The target was a LytR/AlgR family response regulator protein from Bacteroidales, possibly a single domain of it, and the binder was a nanobody of 124 residues. The site on the target combined a strand and its flanking loops with a nearby helix and the end of the chain.

Target sequence: MKWFELLQQPQEEIESIFVKSDYKLIQVELKNILYIEGLKDYIKIYEENSPKPILSLMSMKSIEELLPASRFIRVHRSYIVQKDKIRIIDRGRIVFGKNYIPVSDSYKQIFQDFLNKRS

Starting nanobody: QVQLQESGGGLVQAGGSLRLSCAASGRTGILKAMGWFRQAPGKEREFVAAITRNGLMGYDADSVKGRFAISRDNAKNTVYLQMNSLKPEDTAVYYCAAAEEVGLYFTEGEVDYWGQGTQVTVSS

The predicted pose of the binder on its target:
């Protein structure tokens, strides 16, 4: 598996993914994603300038594998955030408007390393 | 190696505004974050706000978010704290702080360089 990743050539970044929602395939543009929240059997995809999240029957592991690791970072067993959308941190939480996304203990070092790379 | 010079403190009536400035000089290229702490009489020094070189901001939301805004001028290696709707509880010595590494919680222990402090007094 990891050797296949090493052979991947530079290519144009994917711009969208398809997810199944309400028995339809929905095209989701990556640039519009703020964060993804995991529920019991579903995920919610929260988009910029959209009042409602997209609900899809899939796991956090599955959506994490679809999303490019260069642009998305998992911060909690129930949360993935888009790196370039992070603007505010408040006492260890990522702030998206009125919503606060926790960074759990097992993800704290990875997230702190990410913060220091962006300096 | 890095020197921090604060300005903009003073006396202001409740409801008023002040803008603090902090200019960094010396080996500023090693700094990844700059910000502000404050210490009120009889209290521990506490985090107010910080900003990283690429513009990520941190605030203590319980006391200051919504009233204070941090910003930076990369060309001048200067950060600003705009303080609006000031309350007597904001009375403190405000210290500029700078760090070579970004922390998740912006604690005093993560600060590598301190300014001398500037007094802000908010009268009722």
């Amino acid at each position: 598996m990891k050797w296949f990743e090493l052979l991947q050539q530079p290519q144009e970044e994917i711009e969208s993914i398809f997810v199944k929602s309400d028995y339809k395939l929905i095209q989701v543009e990556l640039k519009n994603i703020l964060y993804i929240e995991g529920l019991k059997d579903y995920i919610k995809i929260y988009e910029e300038n959209s009042p409602k999240p997209i609900l899809s029957l899939m796991s956090m592991k599955s959506i994490e594998e679809l999303l490019p690791a260069s642009r998305f970072i998992r911060v909690h067993r129930s949360y993935i955030v888009q790196k370039d959308k992070i603007r505010i941190i408040d006492r260890g939480r990522i702030v998206f408007g009125k919503n606060y996304i926790p960074v759990s203990d097992s993800y704290k070092q990875i997230f702190q390393d990410f913060l220091n790379k962006r300096s | 190696q890095v020197q921090l010079q604060e300005s903009g403190g003073g006396l202001v009536q409740a409801g008023g505004s002040l803008r603090l400035s902090c200019a960094a000089s010396g080996r500023t290229g090693i700094l990844k974050a700059m910000g502000w702490f404050r210490q009120a009489p009889g209290k521990e020094r506490e985090f107010v706000a910080a900003i990283t070189r690429n513009g990520l901001m941190g605030y203590d939301a319980d006391s200051v978010k919504g009233r204070f805004a941090i910003s930076r001028d990369n060309a001048k290696n200067t950060v600003y704290l705009q303080m609006n709707s000031l309350k007597p509880e904001d009375t403190a010595v405000y210290y500029c702080a700078a760090a070579e590494e970004v922390g998740l919680y912006f604690t005093e222990g993560e600060v590598d360089y301190w300014g001398q402090g500037t007094q802000v007094t908010v009268s009722s």

Residues are numbered sequentially along each chain, without an antibody numbering scheme. Every structure here was computed, and every effect came from comparing predicted interfaces, with nothing measured.

In the starting model, the nanobody's CDR2 lay along target residues I86 to I89, with binder M57 and Y59 making backbone hydrogen bonds to that stretch. CDR3 reached the target helix bearing K108, F111, Q112, L115 and N116, and also met target I89, R91 and G92. K32 of CDR1 rested against target S119, and framework D62 formed a salt bridge with target R91. Each candidate carried one or more swaps in the binder and was compared with the parent, the best design up to that point.

The N54->L candidate was built from the starting design and was predicted to be neither the stronger nor the weaker binder. In CDR2, asparagine had made a hydrogen bond to the backbone of target R118. Leucine has no polar side-chain group to do this, and it leaned against R118 instead. The new packing may have roughly repaid the lost bond. The parent was retained.

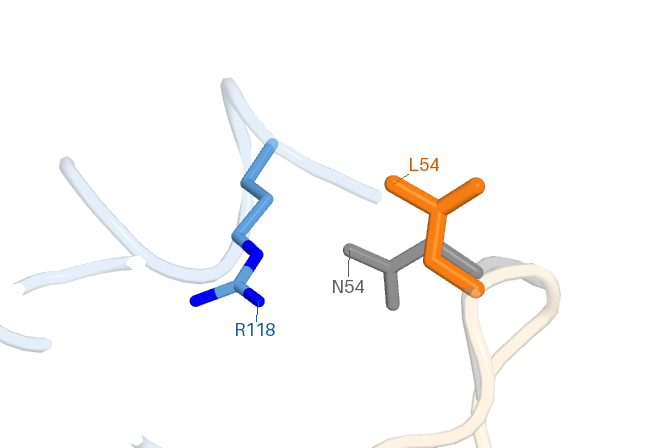
The N54->L swap beside target R118, with the old side chain in gray, the new one in orange and the target in blue. These views use one predicted model apiece and draw its polar contacts as dashes; the description keeps to bonds found in a majority of the models.

Edited by K32->L, the nanobody was expected to bind the target far less strongly. The CDR1 lysine had lain against target S119, and with leucine the complex could no longer be modelled with confidence. A long, flexible, charged side chain may have suited the polar end of the target chain better than a shorter hydrocarbon, although this modest contact did not explain so large a loss.

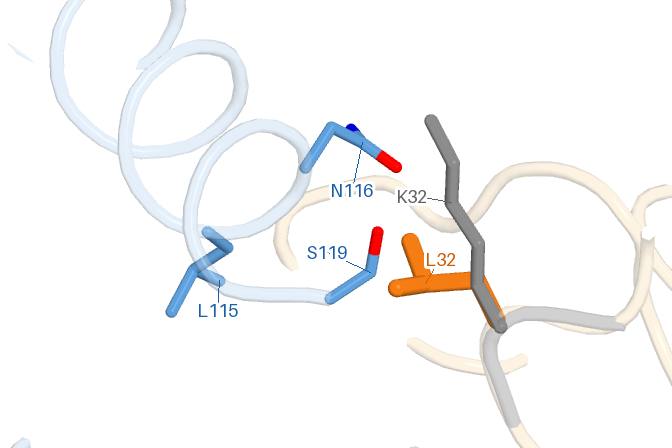
The K32->L swap, laid onto the parent's pose, near target L115, N116 and S119.

With G55->T, the predicted affinity fell sharply. This CDR2 glycine had only grazed target R87, and the threonine candidate had no reliable placement on the target. Glycine can adopt backbone angles that are costly for a beta-branched residue, so its value probably lay in shaping the loop or leaving room beside the target strand.

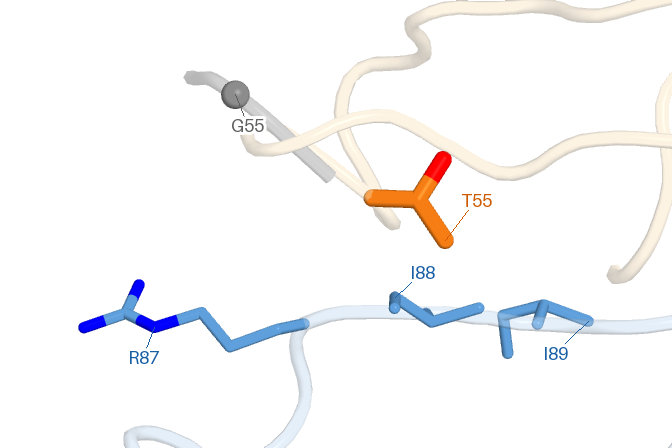
The G55->T swap, laid onto the parent's pose, beside target R87, I88 and I89.

The F106->N candidate, made from the same parent, was by far the weaker binder in the prediction. The CDR3 phenylalanine had rested on target I89, whereas asparagine left the binding arrangement uncertain. A small polar amide is a poor cover for an isoleucine side chain, and the ring may also have helped to support CDR3 itself.

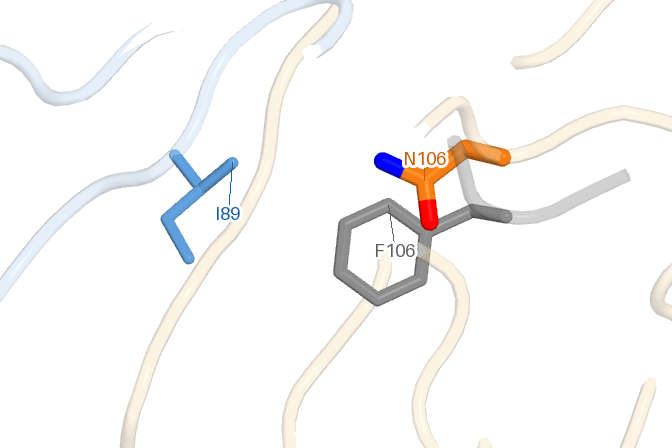
The F106->N swap next to target I89.

When altered by Y105->D, the binder was predicted to hold the target less strongly. Tyrosine, in CDR3, had stretched across target R91 and G92, touching K108 and hydrogen bonding to it. With aspartate, no dependable complex emerged. A negative charge might seem well matched to an arginine and a lysine, but it evidently could not replace the reach and broad surface of the ring.

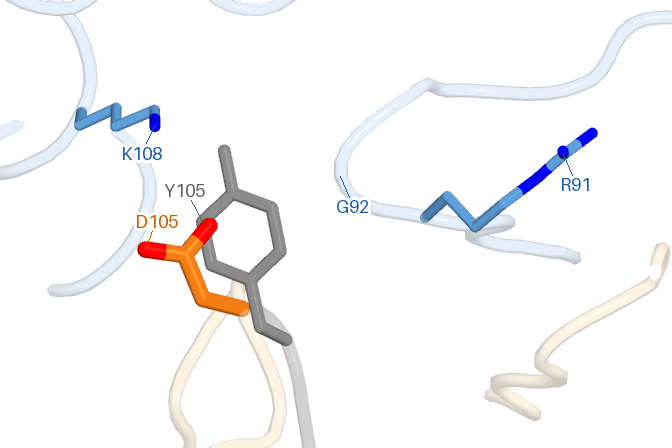
The Y105->D swap among target R91, G92 and K108.

With L104->Q, the computed affinity dropped steeply. This CDR3 leucine had nestled against K108, F111 and Q112 on the target helix, and the glutamine candidate failed to settle into a convincing pose. The two side chains are of broadly similar size, which suggested that the difficulty was polarity: an amide pressed against F111 would give up water without finding a good partner.

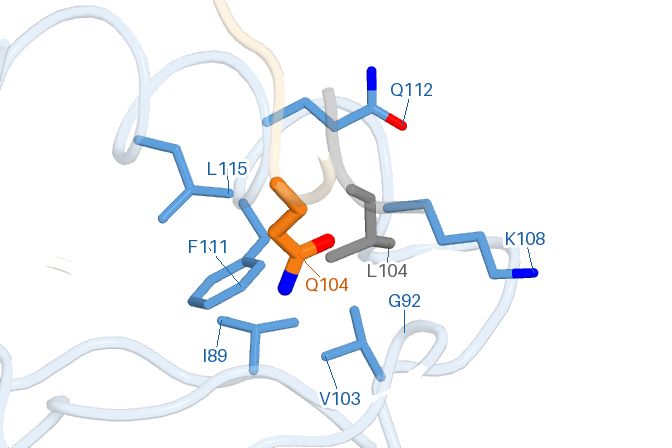
The L104->Q swap, laid onto the parent's pose, with target I89, V103, K108, F111, Q112 and L115 around it.

The V102->Y/L104->H candidate changed two CDR3 residues together, and toward the target it was predicted to be much the weaker binder. Binder V102 had touched target L115 and made a backbone hydrogen bond to N116, while L104 had occupied the surface around target F111. No trustworthy pose remained. Tyrosine may have crowded the helix, and histidine brought polarity where glutamine had already fared poorly, but their effects could not be separated. The starting design was still the parent.

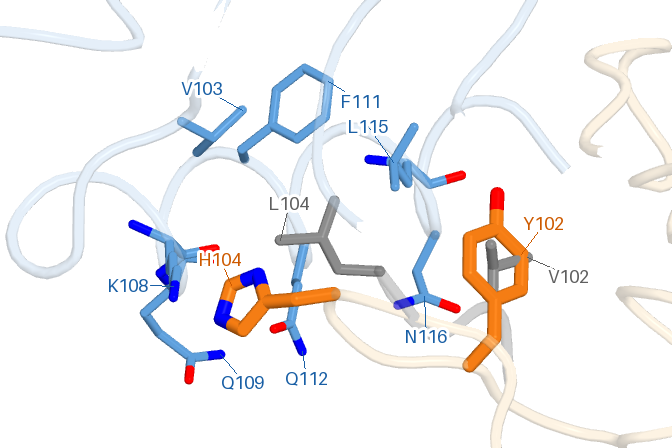
The V102->Y/L104->H swaps, laid onto the parent's pose, against target K108, F111, Q112, L115 and N116.

Edited by Y59->I, the nanobody was expected to bind more strongly. The backbone hydrogen bond between this CDR2 position and target I89 survived, and isoleucine added a contact with target I88. Beta-branched residues favor an extended backbone, so the swap may have steadied the strand pairing while setting one hydrophobic side chain against another. This candidate became the parent.

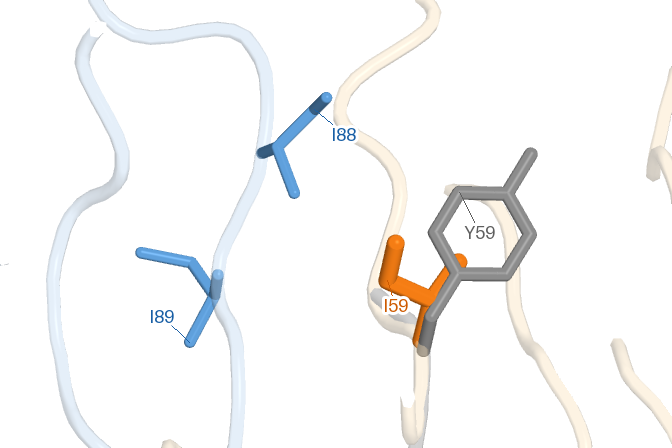
The Y59->I swap alongside target I88 and I89.

With R53->Q, the modelled affinity fell far below that of the new parent. Both arginine and glutamine merely brushed target S119 from CDR2, so the local contact explained little. Elsewhere, binder T52 came against S119 and binder V102 gained a backbone hydrogen bond to target Q112, while binder K32 lost S119, L56 lost target L115 and I59 lost target I88. The arginine may have helped to hold the surrounding loops in position, and it was kept.

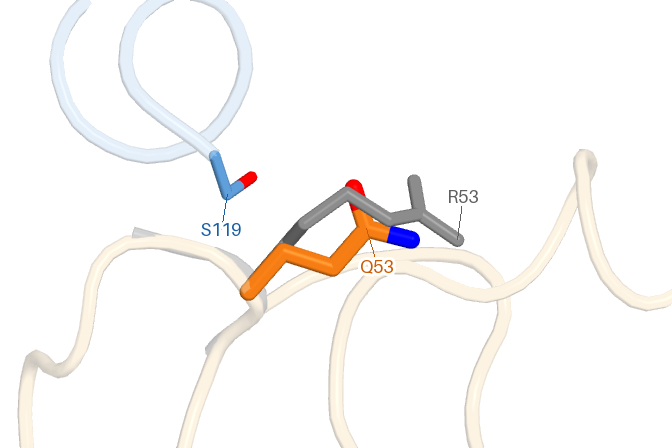
The R53->Q swap near target S119.

The Y105->R candidate was built from that same parent and was computed to be a much weaker binder. Tyrosine had again covered target R91 and G92 and hydrogen bonded to K108, but arginine gave no credible docked arrangement. It had ample reach, yet it lacked the aromatic ring and brought a positive charge toward two positive target side chains, which probably repelled it.

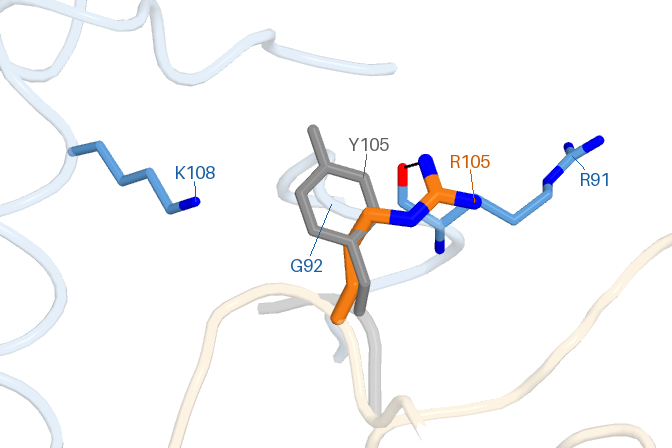
The Y105->R swap facing target R91, G92 and K108.

Given L56->F/F106->M, the binder was predicted to attach far less strongly. In CDR2, L56 had fitted among target I86, R87, I88, I89 and L115, and in CDR3, F106 had lain on target I89. The candidate could not be placed on the target with any assurance, although both new residues were hydrophobic. Phenylalanine may have overfilled the space at 56, or flexible methionine may have been a poor substitute for the ring at 106; the result did not distinguish between them.

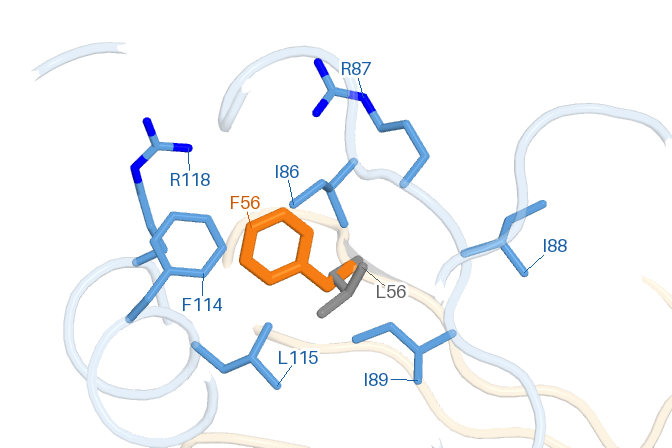
The L56->F swap amid target I86, R87, I88, I89, L115 and R118.

With L56->I/Y105->F, the predicted affinity rose. Isoleucine at 56 kept target I86, I89 and L115 but withdrew from R87 and I88. Phenylalanine at 105 still covered target R91 and G92, without the hydroxyl that had bonded to K108. Around them, binder R53 settled against target S119, binder N54 regained its hydrogen bond to the backbone of target R118, and binder L104 reached target G92, while I59 lost touch with target I88.

Neither swap could be credited alone. The pair did suggest that the ring at 105 mattered more than its hydroxyl, and that small changes of shape could reseat neighboring residues. Both were carried into the new parent.

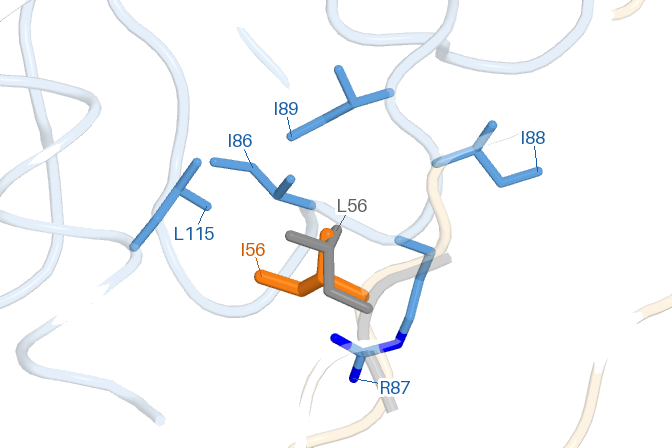
The L56->I swap with target I86, R87, I88, I89 and L115.

The F105->I candidate was derived from this parent and was predicted to be the weaker binder. Where phenylalanine had spread over target R91 and G92, isoleucine scarcely reached G92. Hydrophobicity alone thus seemed insufficient. A flat ring can lie along an arginine and over the exposed backbone of a glycine in a way that a short, branched side chain cannot.

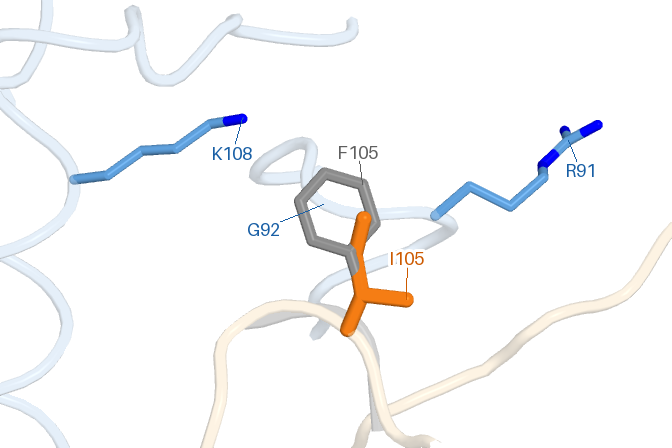
The F105->I swap near target R91, G92 and K108.

Edited by I59->S, the nanobody was expected to bind less strongly. The backbone hydrogen bond to target I89 persisted, and serine even added a contact with target D90, so the contacts offered no direct explanation. Serine has less nonpolar surface and a weaker preference for strands than isoleucine. Since tyrosine had also done less well here, a compact, branched hydrophobic residue appeared to fit best, and I59 stayed.

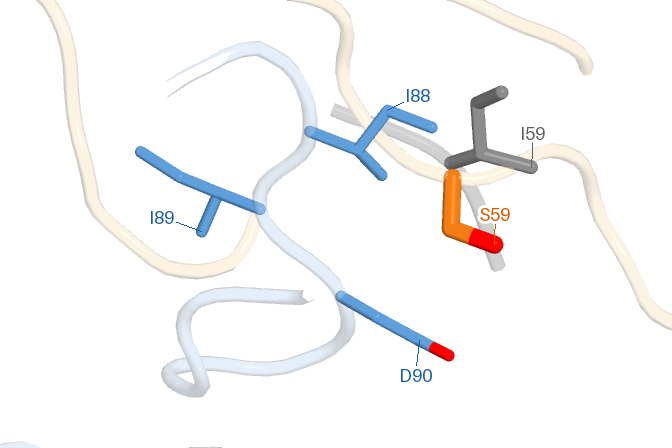
The I59->S swap beside target I88, I89 and D90.

With G58->I, the computed affinity rose greatly. Like the glycine before it, this CDR2 isoleucine made only glancing contact with target I89. The gains appeared next door, where binder I59 met target I88 and D90 and formed a further backbone hydrogen bond with target R91. Binder K32 gave up a contact with target N116, and L104 one with target Q112. Replacing a flexible glycine with a strand-favoring residue probably stiffened this segment and extended its pairing with the target. The candidate became the parent.

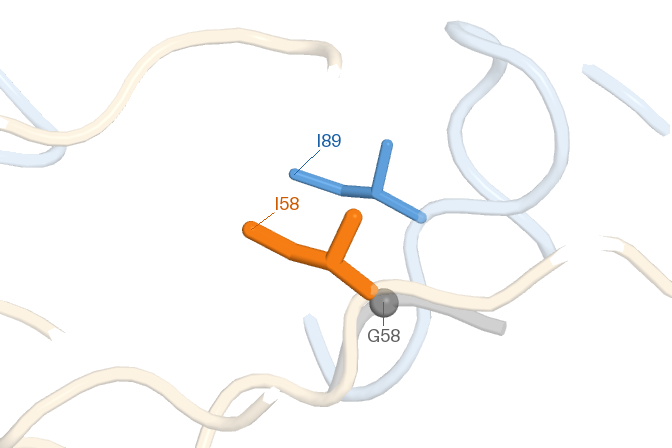
The G58->I swap next to target I89.

The F105->P candidate, built on that parent, was the weaker binder in the model. The contacts of phenylalanine with target R91 and G92 vanished, and proline found no lasting partner. Binder I58 drew closer to target I89, while binder L104 shifted toward target L115 and away from V103 and K108. Proline probably both lacked the necessary reach and bent CDR3, disturbing its neighbor. The parent was kept.

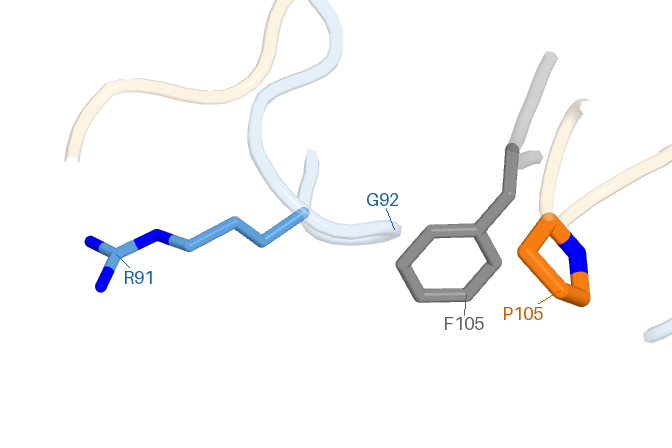
The F105->P swap beside target R91 and G92.

The best design overall was therefore the one carrying L56->I/G58->I/Y59->I/Y105->F. It was predicted to bind far more strongly than the starting nanobody, and its interface was modelled with confidence.

Final nanobody: QVQLQESGGGLVQAGGSLRLSCAASGRTGILKAMGWFRQAPGKEREFVAAITRNGIMIIDADSVKGRFAISRDNAKNTVYLQMNSLKPEDTAVYYCAAAEEVGLFFTEGEVDYWGQGTQVTVSS

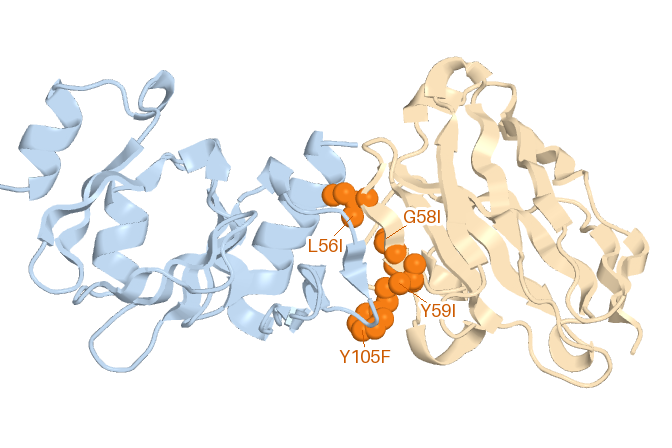
The whole final complex, with the target in pale blue, the binder in pale orange and the side chains that differ from the start as orange spheres.

Against this target, the predictions favored a CDR2 that paired backbone to backbone with target R87, I89 and R91 through binder M57 and I59. Isoleucine was preferred at 58 and 59, and it also served at 56, against target I86 and I89, though it was introduced there only alongside another swap. Framework A61 and D62 continued the interface with a backbone hydrogen bond to target D90 and a salt bridge to target R91, while binder D60 lay close to the like charge of D90; none of these framework positions was varied.

In CDR3, the predictions favored leucine at 104 against target I89, V103, K108 and F111, and an aromatic ring at 105 over target R91 and G92. They supported keeping V102 beside target L115 and N116, and keeping F106 even though it had no clear target contact in the final model. K32, R53 and G55 were also best left alone despite their light contacts, whereas position 54 accepted leucine as well as asparagine. The changes to avoid, on this computed evidence, were polar side chains at 104 and 106, serine at 59, and charged or nonaromatic residues at 105, with larger rings at 56 and 102 under suspicion from the paired swaps.